Client: What is the target?

Consultant: A DUF6894 domain-containing protein from the Rhizobium/Agrobacterium group, possibly just one domain of it. The site combines an acidic helix face with neighbouring strands and loops.

Client: The target sequence is: MPKFYFQLLDRDGVGATETGYEFETIEAAKAEARRVLAEMAAEGLPAAPLNMLSVELFDESRRPLAEIRLILEEIAK

The starting binder, a nanobody, is: QVQLVESGGGLVQAGDSLRLSCAASGRTSGLLLMGWFRQALGKEREFVAVIRRIGRPTYYTDSVKGRFTISRDNAKNTVYLQMNSLKPEDTAVYYCARATTDDSEKVDLPGLYDYWGQGTQVTVSS

Predicted complex (target, then binder):
Amino acid sequence: MPKFYFQLLDRDGVGATETGYEFETIEAAKAEARRVLAEMAAEGLPAAPLNMLSVELFDESRRPLAEIRLILEEIAK
Amino acid sequence: QVQLVESGGGLVQAGDSLRLSCAASGRTSGLLLMGWFRQALGKEREFVAVIRRIGRPTYYTDSVKGRFTISRDNAKNTVYLQMNSLKPEDTAVYYCARATTDDSEKVDLPGLYDYWGQGTQVTVSS
């Protein structure tokens, strides 16, 4: 099975995998990235100064494949 | 930046159950490993269980397999260790630990973990 690496980003830092994760397809890996992003949001919404949470997906050669972002904006009226 | 607080320890009899809780506060989003270690008097800190964020696989040291279950409540930033069929040899201070690096070959090594709680005592009498 193909291997993928994950990098998690919030306002305060980065978590990264040193281990490749096996998924049947890139679509399955992206689905897991979305699930992880939802988990992060449940633990705490994006906050200043970044106002973003993200999960970045890499292939077995550590090349970036996709970055899924959750962005929170407050628009004053 | 992460603060971890364990609870749920106590004195019980062999065969009893306990559930330990580890509540996290502060920066938690970049954490990839959530685990439990224990240290008996006069011994080194040893791995008990871990849940990894990606894919949610769990791993247990052999002596607790089938008896202990690690789980997580994401909304409460809390990790649990359900301990069933407790034995006197399970007596130890239990520590929760978290890491921002996930390396599947090192999940049982204390050095991989960046954040530690203060510990909760579990005492199992015969």
């Amino acid at each position: 099975m193909p291997k993928f690496y994950f990098q998690l980003l919030d306002r305060d830092g980065v978590g990264a995998t040193e281990t490749g994760y096996e998924f049947e397809t890139i679509e399955a890996a992206k689905a897991e990235a979305r699930r992880v992003l939802a988990e992060m949001a449940a633990e705490g919404l994006p906050a200043a100064p970044l106002n973003m949470l993200s999960v970045e997906l890499f292939d077995e050669s550590r090349r970036p494949l996709a970055e899924i972002r959750l962005i929170l904006e407050e628009i004053a009226k | 930046q992460v603060q971890l607080v364990e609870s749920g320890g106590g004195l019980v009899q062999a065969g009893d159950s306990l559930r330990l809780s580890c509540a996290a506060s502060g920066r938690t989003s970049g954490l990839l490993l959530m685990g439990w270690f224990r240290q008996a008097l006069g011994k080194e800190r040893e791995f008990v269980a871990v849940i990894r964020r990606i894919g949610r696989p769990t791993y247990y040291t052999d002596s607790v397999k089938g008896r202990f279950t690690i789980s997580r409540d994401n909304a409460k930033n809390t990790v649990y260790l359900q301990m069933n069929s407790l034995k006197p040899e399970d007596t130890a201070v239990y520590y929760c630990a978290r890491a921002t690096t996930d390396d599947s070959e090192k999940v049982d090594l204390p050095g991989l973990y960046d954040y530690w709680g203060q510990g909760t005592q579990v005492t199992v009498s015969s």

Consultant: Numbering runs sequentially along each chain, without an antibody scheme. All structures and outcomes here are computed, not measured. Each mutant is built on and compared with the reference, the best design so far.

Client: What about G30R with R53Q? Binder Gly30 in CDR1 only grazes the target, while Arg53 in CDR2 lies against target Val36 and forms salt bridges with Glu39 and Glu43.

Consultant: A large predicted loss. Arg30 gains a salt bridge to target Asp10 and hydrogen bonds to the Gly13 and Val14 backbone. Gln53 hydrogen-bonds to target Glu39 but cannot form salt bridges. Losing that charge may outweigh the additions, though the swaps aren't separated.

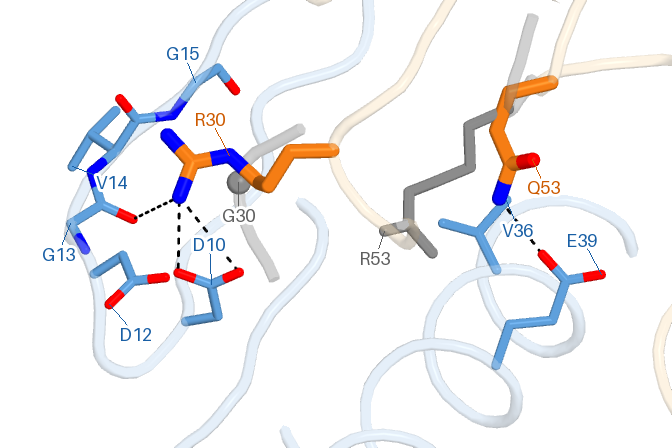
R53Q and G30R near target Asp10, Val14 and Glu39, with old side chains gray, new ones orange and target residues blue. Each close-up shows one of several predicted models, with close polar atoms joined by dashes; the text follows the consensus of the predictions, so the two can differ.

Client: And S29G with G30L? Binder Ser29 hydrogen-bonds to target Asp10 and touches Met40; Gly30 skims Leu8, Asp10 and Gly15.

Consultant: A plain predicted gain, and this becomes the reference. Gly29 makes little contact, but Leu30 nestles against target Leu8, Leu9, Asp10, Gly13 and Val14. Covering this partly hydrophobic patch probably helps, and the glycine may give the loop room to settle.

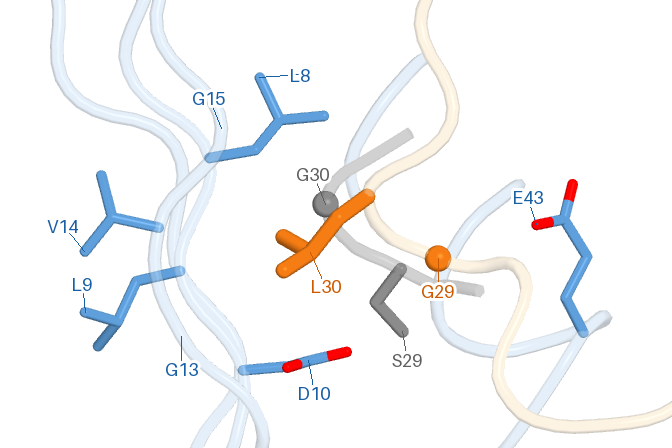
G30L and S29G beside target Leu8, Leu9, Asp10 and Val14.

Client: R27E with L30P? Binder Arg27 forms a salt bridge with target Asp12 and touches Arg11, and Leu30 covers that patch.

Consultant: The pair is predicted to be plainly damaging. Glu27 puts a negative charge beside target Asp12, and Pro30 no longer reaches Leu9. Repulsion, reduced packing or proline's constraint on the loop could each contribute.

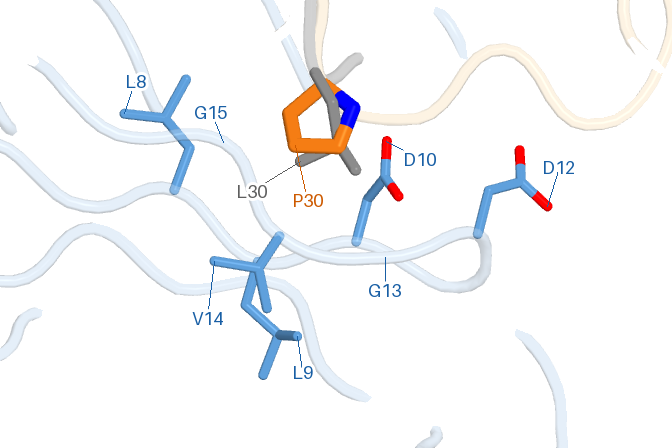
L30P with target Leu8, Leu9, Asp10 and Val14.

Client: How do G26S and T28N fare? Binder Gly26 has no lasting target contact, and Thr28 hydrogen-bonds to target Glu43.

Consultant: They bring a large predicted loss. Ser26 stays clear of the target, while Asn28 gives up Glu43 and only brushes Asp12. That missing bond hardly explains so much; CDR1 may also depend on glycine's flexibility.

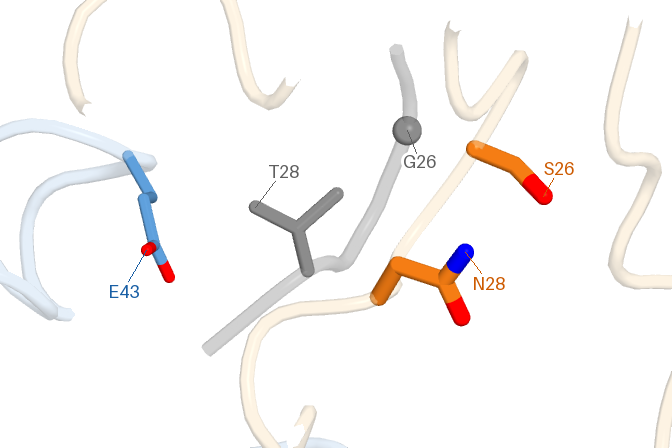
T28N and G26S, shown with target Glu43.

Client: What of R27W with D103N? Binder Arg27 pairs with target Asp12, and Asp103 in CDR3 rests against target Glu18.

Consultant: This is predicted to be severely damaging. The mutant has no reliable modelled placement, so its contacts are unknown. I suspect the tryptophan, which is bulky and cannot pair with the acidic loop.

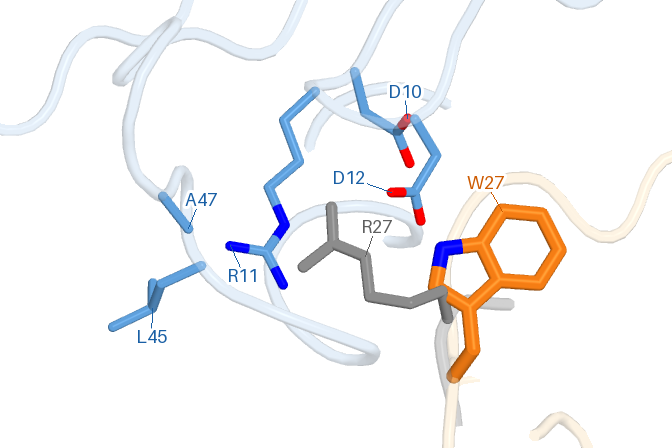
R27W laid onto the earlier design's pose, near target Asp10, Arg11 and Asp12.

Client: I54Y with D102E? Binder Ile54 sits against target Phe6 and Tyr21, while Asp102 touches Thr17 and hydrogen-bonds to Tyr21.

Consultant: The predicted loss is large, and the complex is too uncertain to describe. Both swaps enlarge side chains that meet target Tyr21, so either could disturb a close fit.

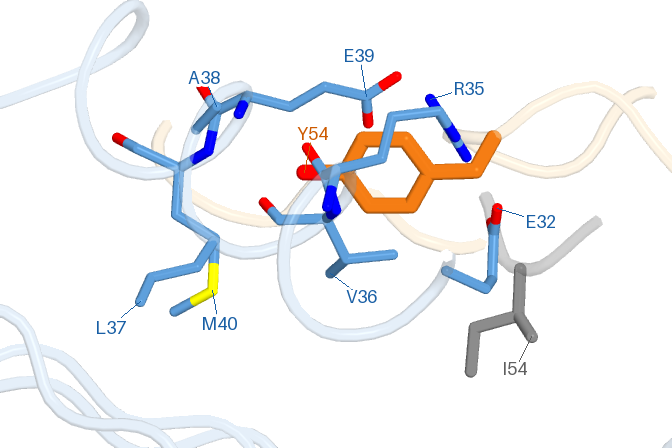
I54Y laid onto the earlier design's pose, near target Glu32, Arg35 and Val36.

Client: Consider G29K, R53T and R56M. Binder Gly29 lightly touches the target, Arg53 bridges target Glu39 and Glu43, and Arg56 pairs with Glu39 beside Arg35.

Consultant: Together they are predicted to be very damaging, leaving no dependable binding arrangement. CDR2 loses positive charge facing the acidic helix, and lysine may crowd position 29.

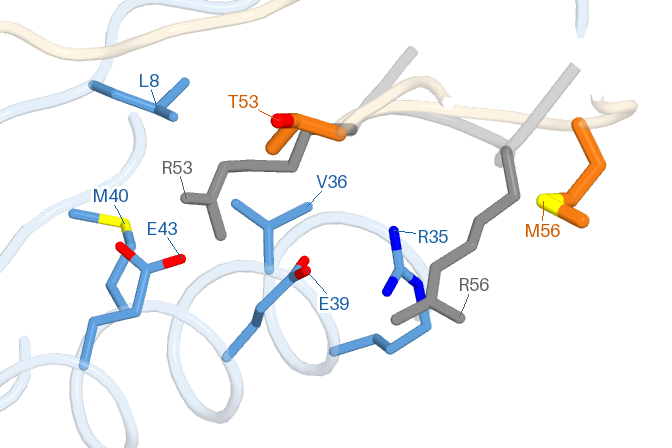
R53T and R56M with target Arg35, Val36, Glu39 and Glu43.

Client: And R52I, T101I and L109T? Binder Arg52 leans on target Tyr21; Thr101 and Leu109 make no consistent target contact.

Consultant: These give a plain predicted gain and form the new reference. Ile52 only just reaches target Tyr21, Ile101 grazes Ala16 and Glu18, and Thr109 stays away. Nearby, binder Thr100 and Ser104 recover backbone hydrogen bonds to target Ala16 and Thr19, and Asp102 packs against Tyr21. CDR3 may be better seated, though no single swap can be credited.

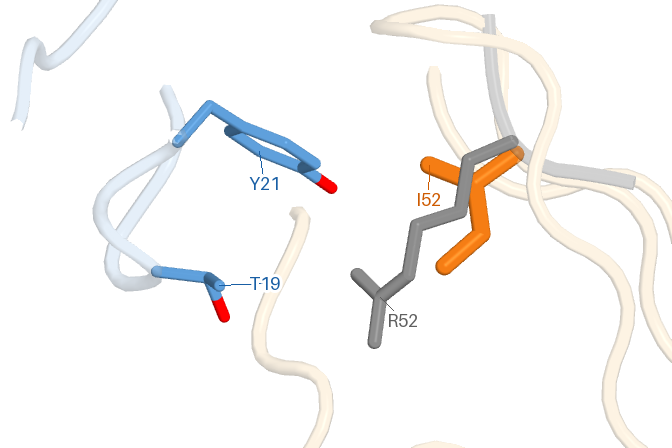
R52I beside target Thr19 and Tyr21.

Client: D103N with E105D? Binder Asp103 touches target Glu18, and Glu105 is off the interface.

Consultant: The prediction is essentially unchanged, so the reference stays. Asn103 hydrogen-bonds to target Glu18, and Asp105 remains out of contact. An amide should suit an acidic neighbour, but brings no net benefit here. Its tolerance does strengthen the earlier suspicion of R27W.

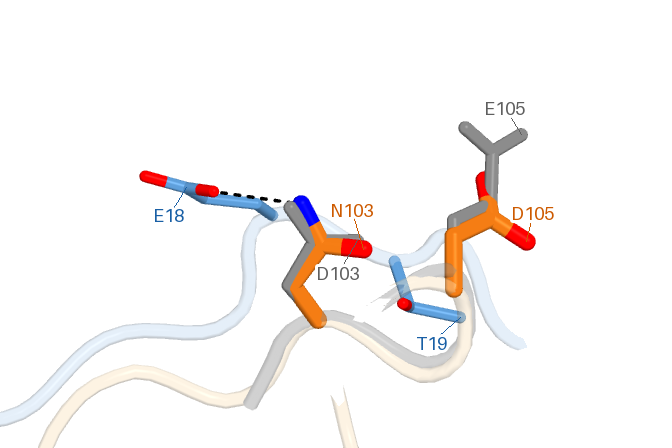
D103N and E105D near target Glu18 and Thr19.

Client: What if D103N comes with P110A? Binder Asp103 lies against target Glu18, while Pro110 has no stable target contact.

Consultant: That is predicted to be tolerated, with no real change, and isn't kept. Asn103 again bonds to target Glu18, and Ala110 stays clear. Binder Asn74 regains a hydrogen bond to target Glu39 while Thr28 loses its bond to Glu43, so small shifts may cancel.

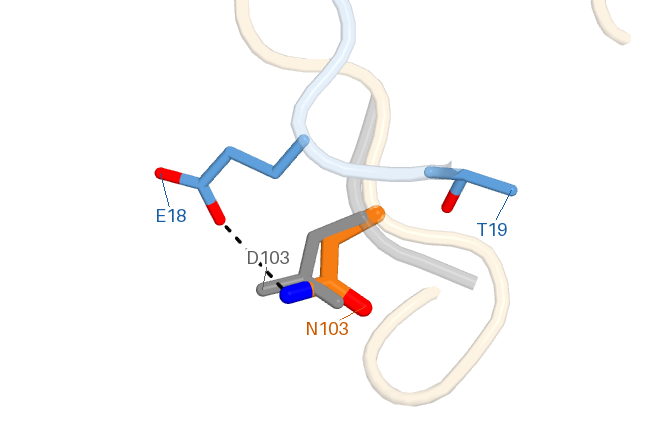
D103N with target Glu18 and Thr19.

Client: R56G with E105D? Binder Arg56 forms a salt bridge with target Glu39 and presses against Arg35; Glu105 doesn't engage the target.

Consultant: The predicted result is neutral, and the reference stands. Neither new residue holds a target contact. Arg56's attraction to target Glu39 may be offset by repulsion from Arg35, making it dispensable.

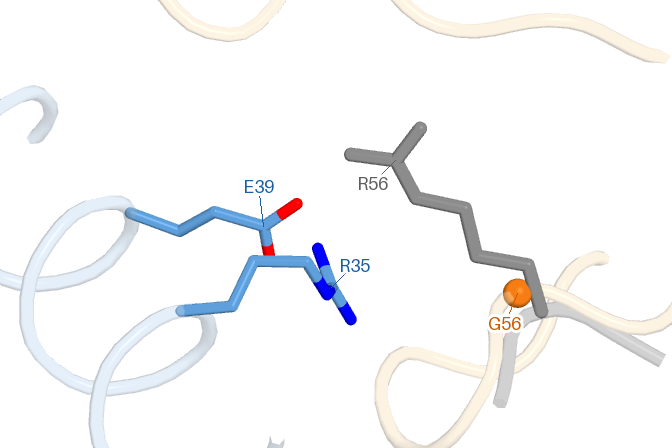
R56G near target Arg35 and Glu39.

Client: How about R27G with R53Y? In this reference, binder Arg27 pairs with target Asp10 and Asp12 and hydrogen-bonds to the Leu45 backbone. Arg53 bridges target Glu39 and Glu43.

Consultant: A large loss is predicted. Gly27 scarcely reaches target Asp12. Tyr53 packs against target Leu8, Val36 and Met40 and hydrogen-bonds to Glu43, but both residues' salt bridges are gone. Extra packing apparently cannot replace charge pairing on this acidic surface.

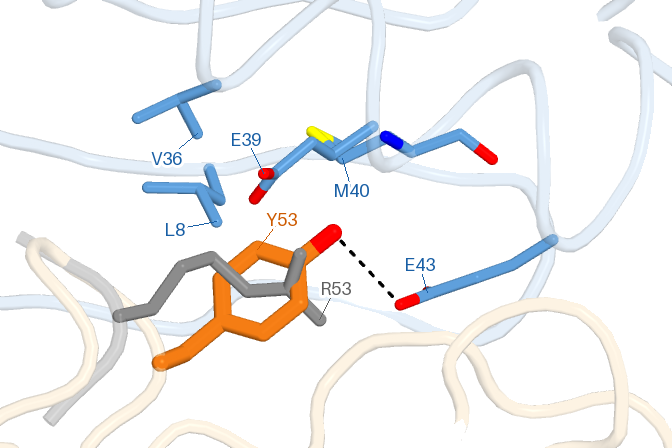
R53Y among target Leu8, Val36, Glu39, Met40 and Glu43.

Client: T28I, L30W and I54M? Binder Thr28 bonds to target Glu43, Leu30 covers Leu8 and Val14, and Ile54 meets Phe6 and Tyr21.

Consultant: The combination is predicted to be heavily damaging, and its position on the target is unresolved. Isoleucine lacks threonine's hydroxyl, tryptophan may be too large for the patch, and methionine changes the shape offered to the aromatic rings. Any could be responsible.

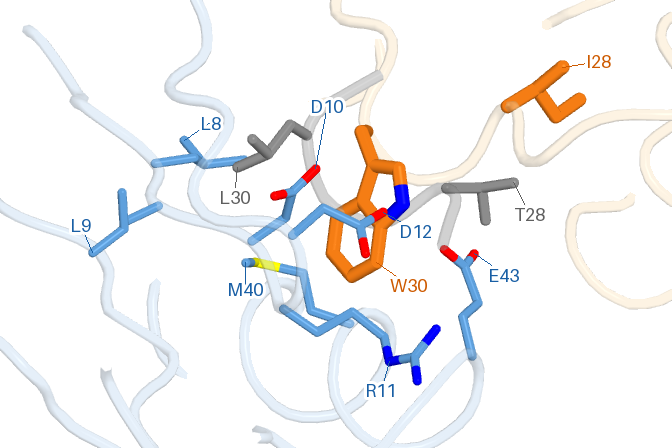
L30W and T28I near target Leu8, Asp10 and Glu43.

Client: And G29L with R53S? Binder Gly29 now has a backbone hydrogen bond to target Glu43, and Arg53 pairs with Glu39 and Glu43.

Consultant: Here the predicted loss is large, with no trustworthy pose. Serine is too short and uncharged to stand in for arginine, and leucine may not fit where the binder's backbone approaches the helix.

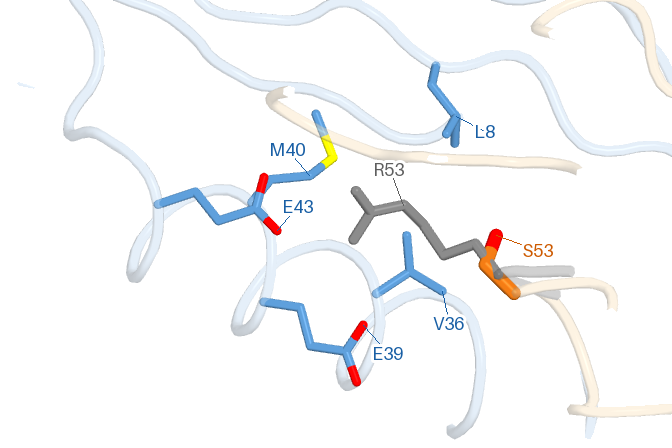
R53S with target Val36, Glu39 and Glu43.

Client: What about D103N with L112E? Binder Asp103 contacts target Glu18, and Leu112 has no persistent target contact.

Consultant: This is predicted to be plainly advantageous, and becomes the reference. Asn103 hydrogen-bonds to target Glu18, binder Ile101 packs against Glu18, and Asn74 regains its bond to target Glu39. Similar changes appeared earlier without a gain, which points to L112E or the combination. Glu112 stays off the target, so the contacts don't explain it.

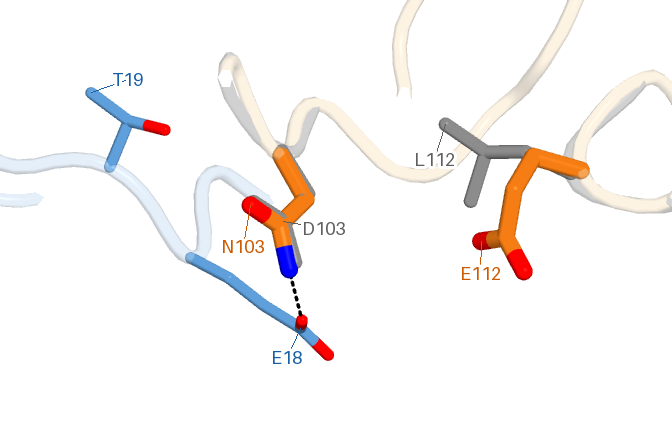
D103N and L112E, shown with target Glu18 and Thr19.

Client: R27I with D102I? Binder Arg27 pairs with target Asp10 and Asp12. Asp102 forms backbone hydrogen bonds with target Ala16, Glu18 and Thr19, and also bonds to Tyr21.

Consultant: They give a large predicted loss, and no convincing complex. Isoleucine can make neither Arg27's salt bridges nor Asp102's side-chain hydrogen bond, so both CDR1 and CDR3 may lose their hold.

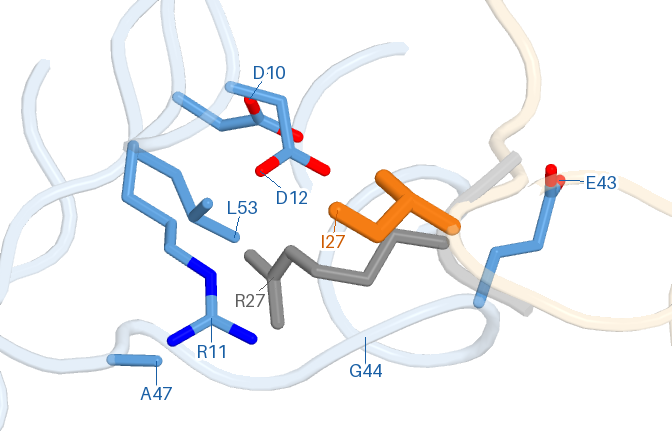
R27I laid onto the earlier design's pose, near target Asp10, Arg11 and Asp12.

Client: Which design is best overall?

Consultant: The one carrying S29G, G30L, R52I, T101I, D103N, L109T and L112E. It shows a large predicted gain over the start and a confidently modelled interface.

Its sequence is: QVQLVESGGGLVQAGDSLRLSCAASGRTGLLLLMGWFRQALGKEREFVAVIIRIGRPTYYTDSVKGRFTISRDNAKNTVYLQMNSLKPEDTAVYYCARATIDNSEKVDTPGEYDYWGQGTQVTVSS

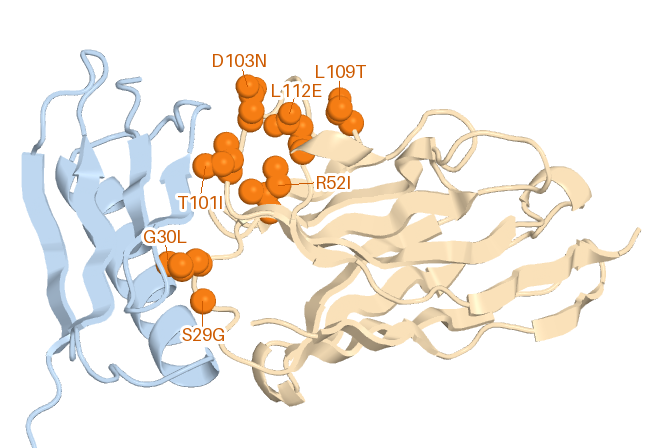
The whole final complex, with the target pale blue, the binder pale orange and side chains that differ from the start as orange spheres.

Client: So what does this target want from a binder?

Consultant: The predictions favor positive charge facing its acidic patches: binder Arg27 at target Asp10 and Asp12, and binder Arg53, supported by framework Arg72, at target Glu39 and Glu43. Every mutant replacing Arg27 or Arg53 is a predicted loss, though always with other swaps. Binder Arg56 appears optional.

They also favor medium-sized aliphatic side chains, with binder Leu30 on target Leu8 and Val14, and binder Ile54 on target Phe6 and Tyr21. In CDR1, glycine at 29 and Thr28's hydroxyl suit the approach to target Glu43. CDR3 should keep its backbone paired along target Ala16 to Thr19, with a short acidic residue at binder position 102 bonding to target Tyr21; position 103 accepts aspartate or asparagine.

The predictions argue against removing or reversing the key charges, putting bulky residues at binder positions 29, 30 or 54, or replacing Asp102 with something longer or hydrophobic.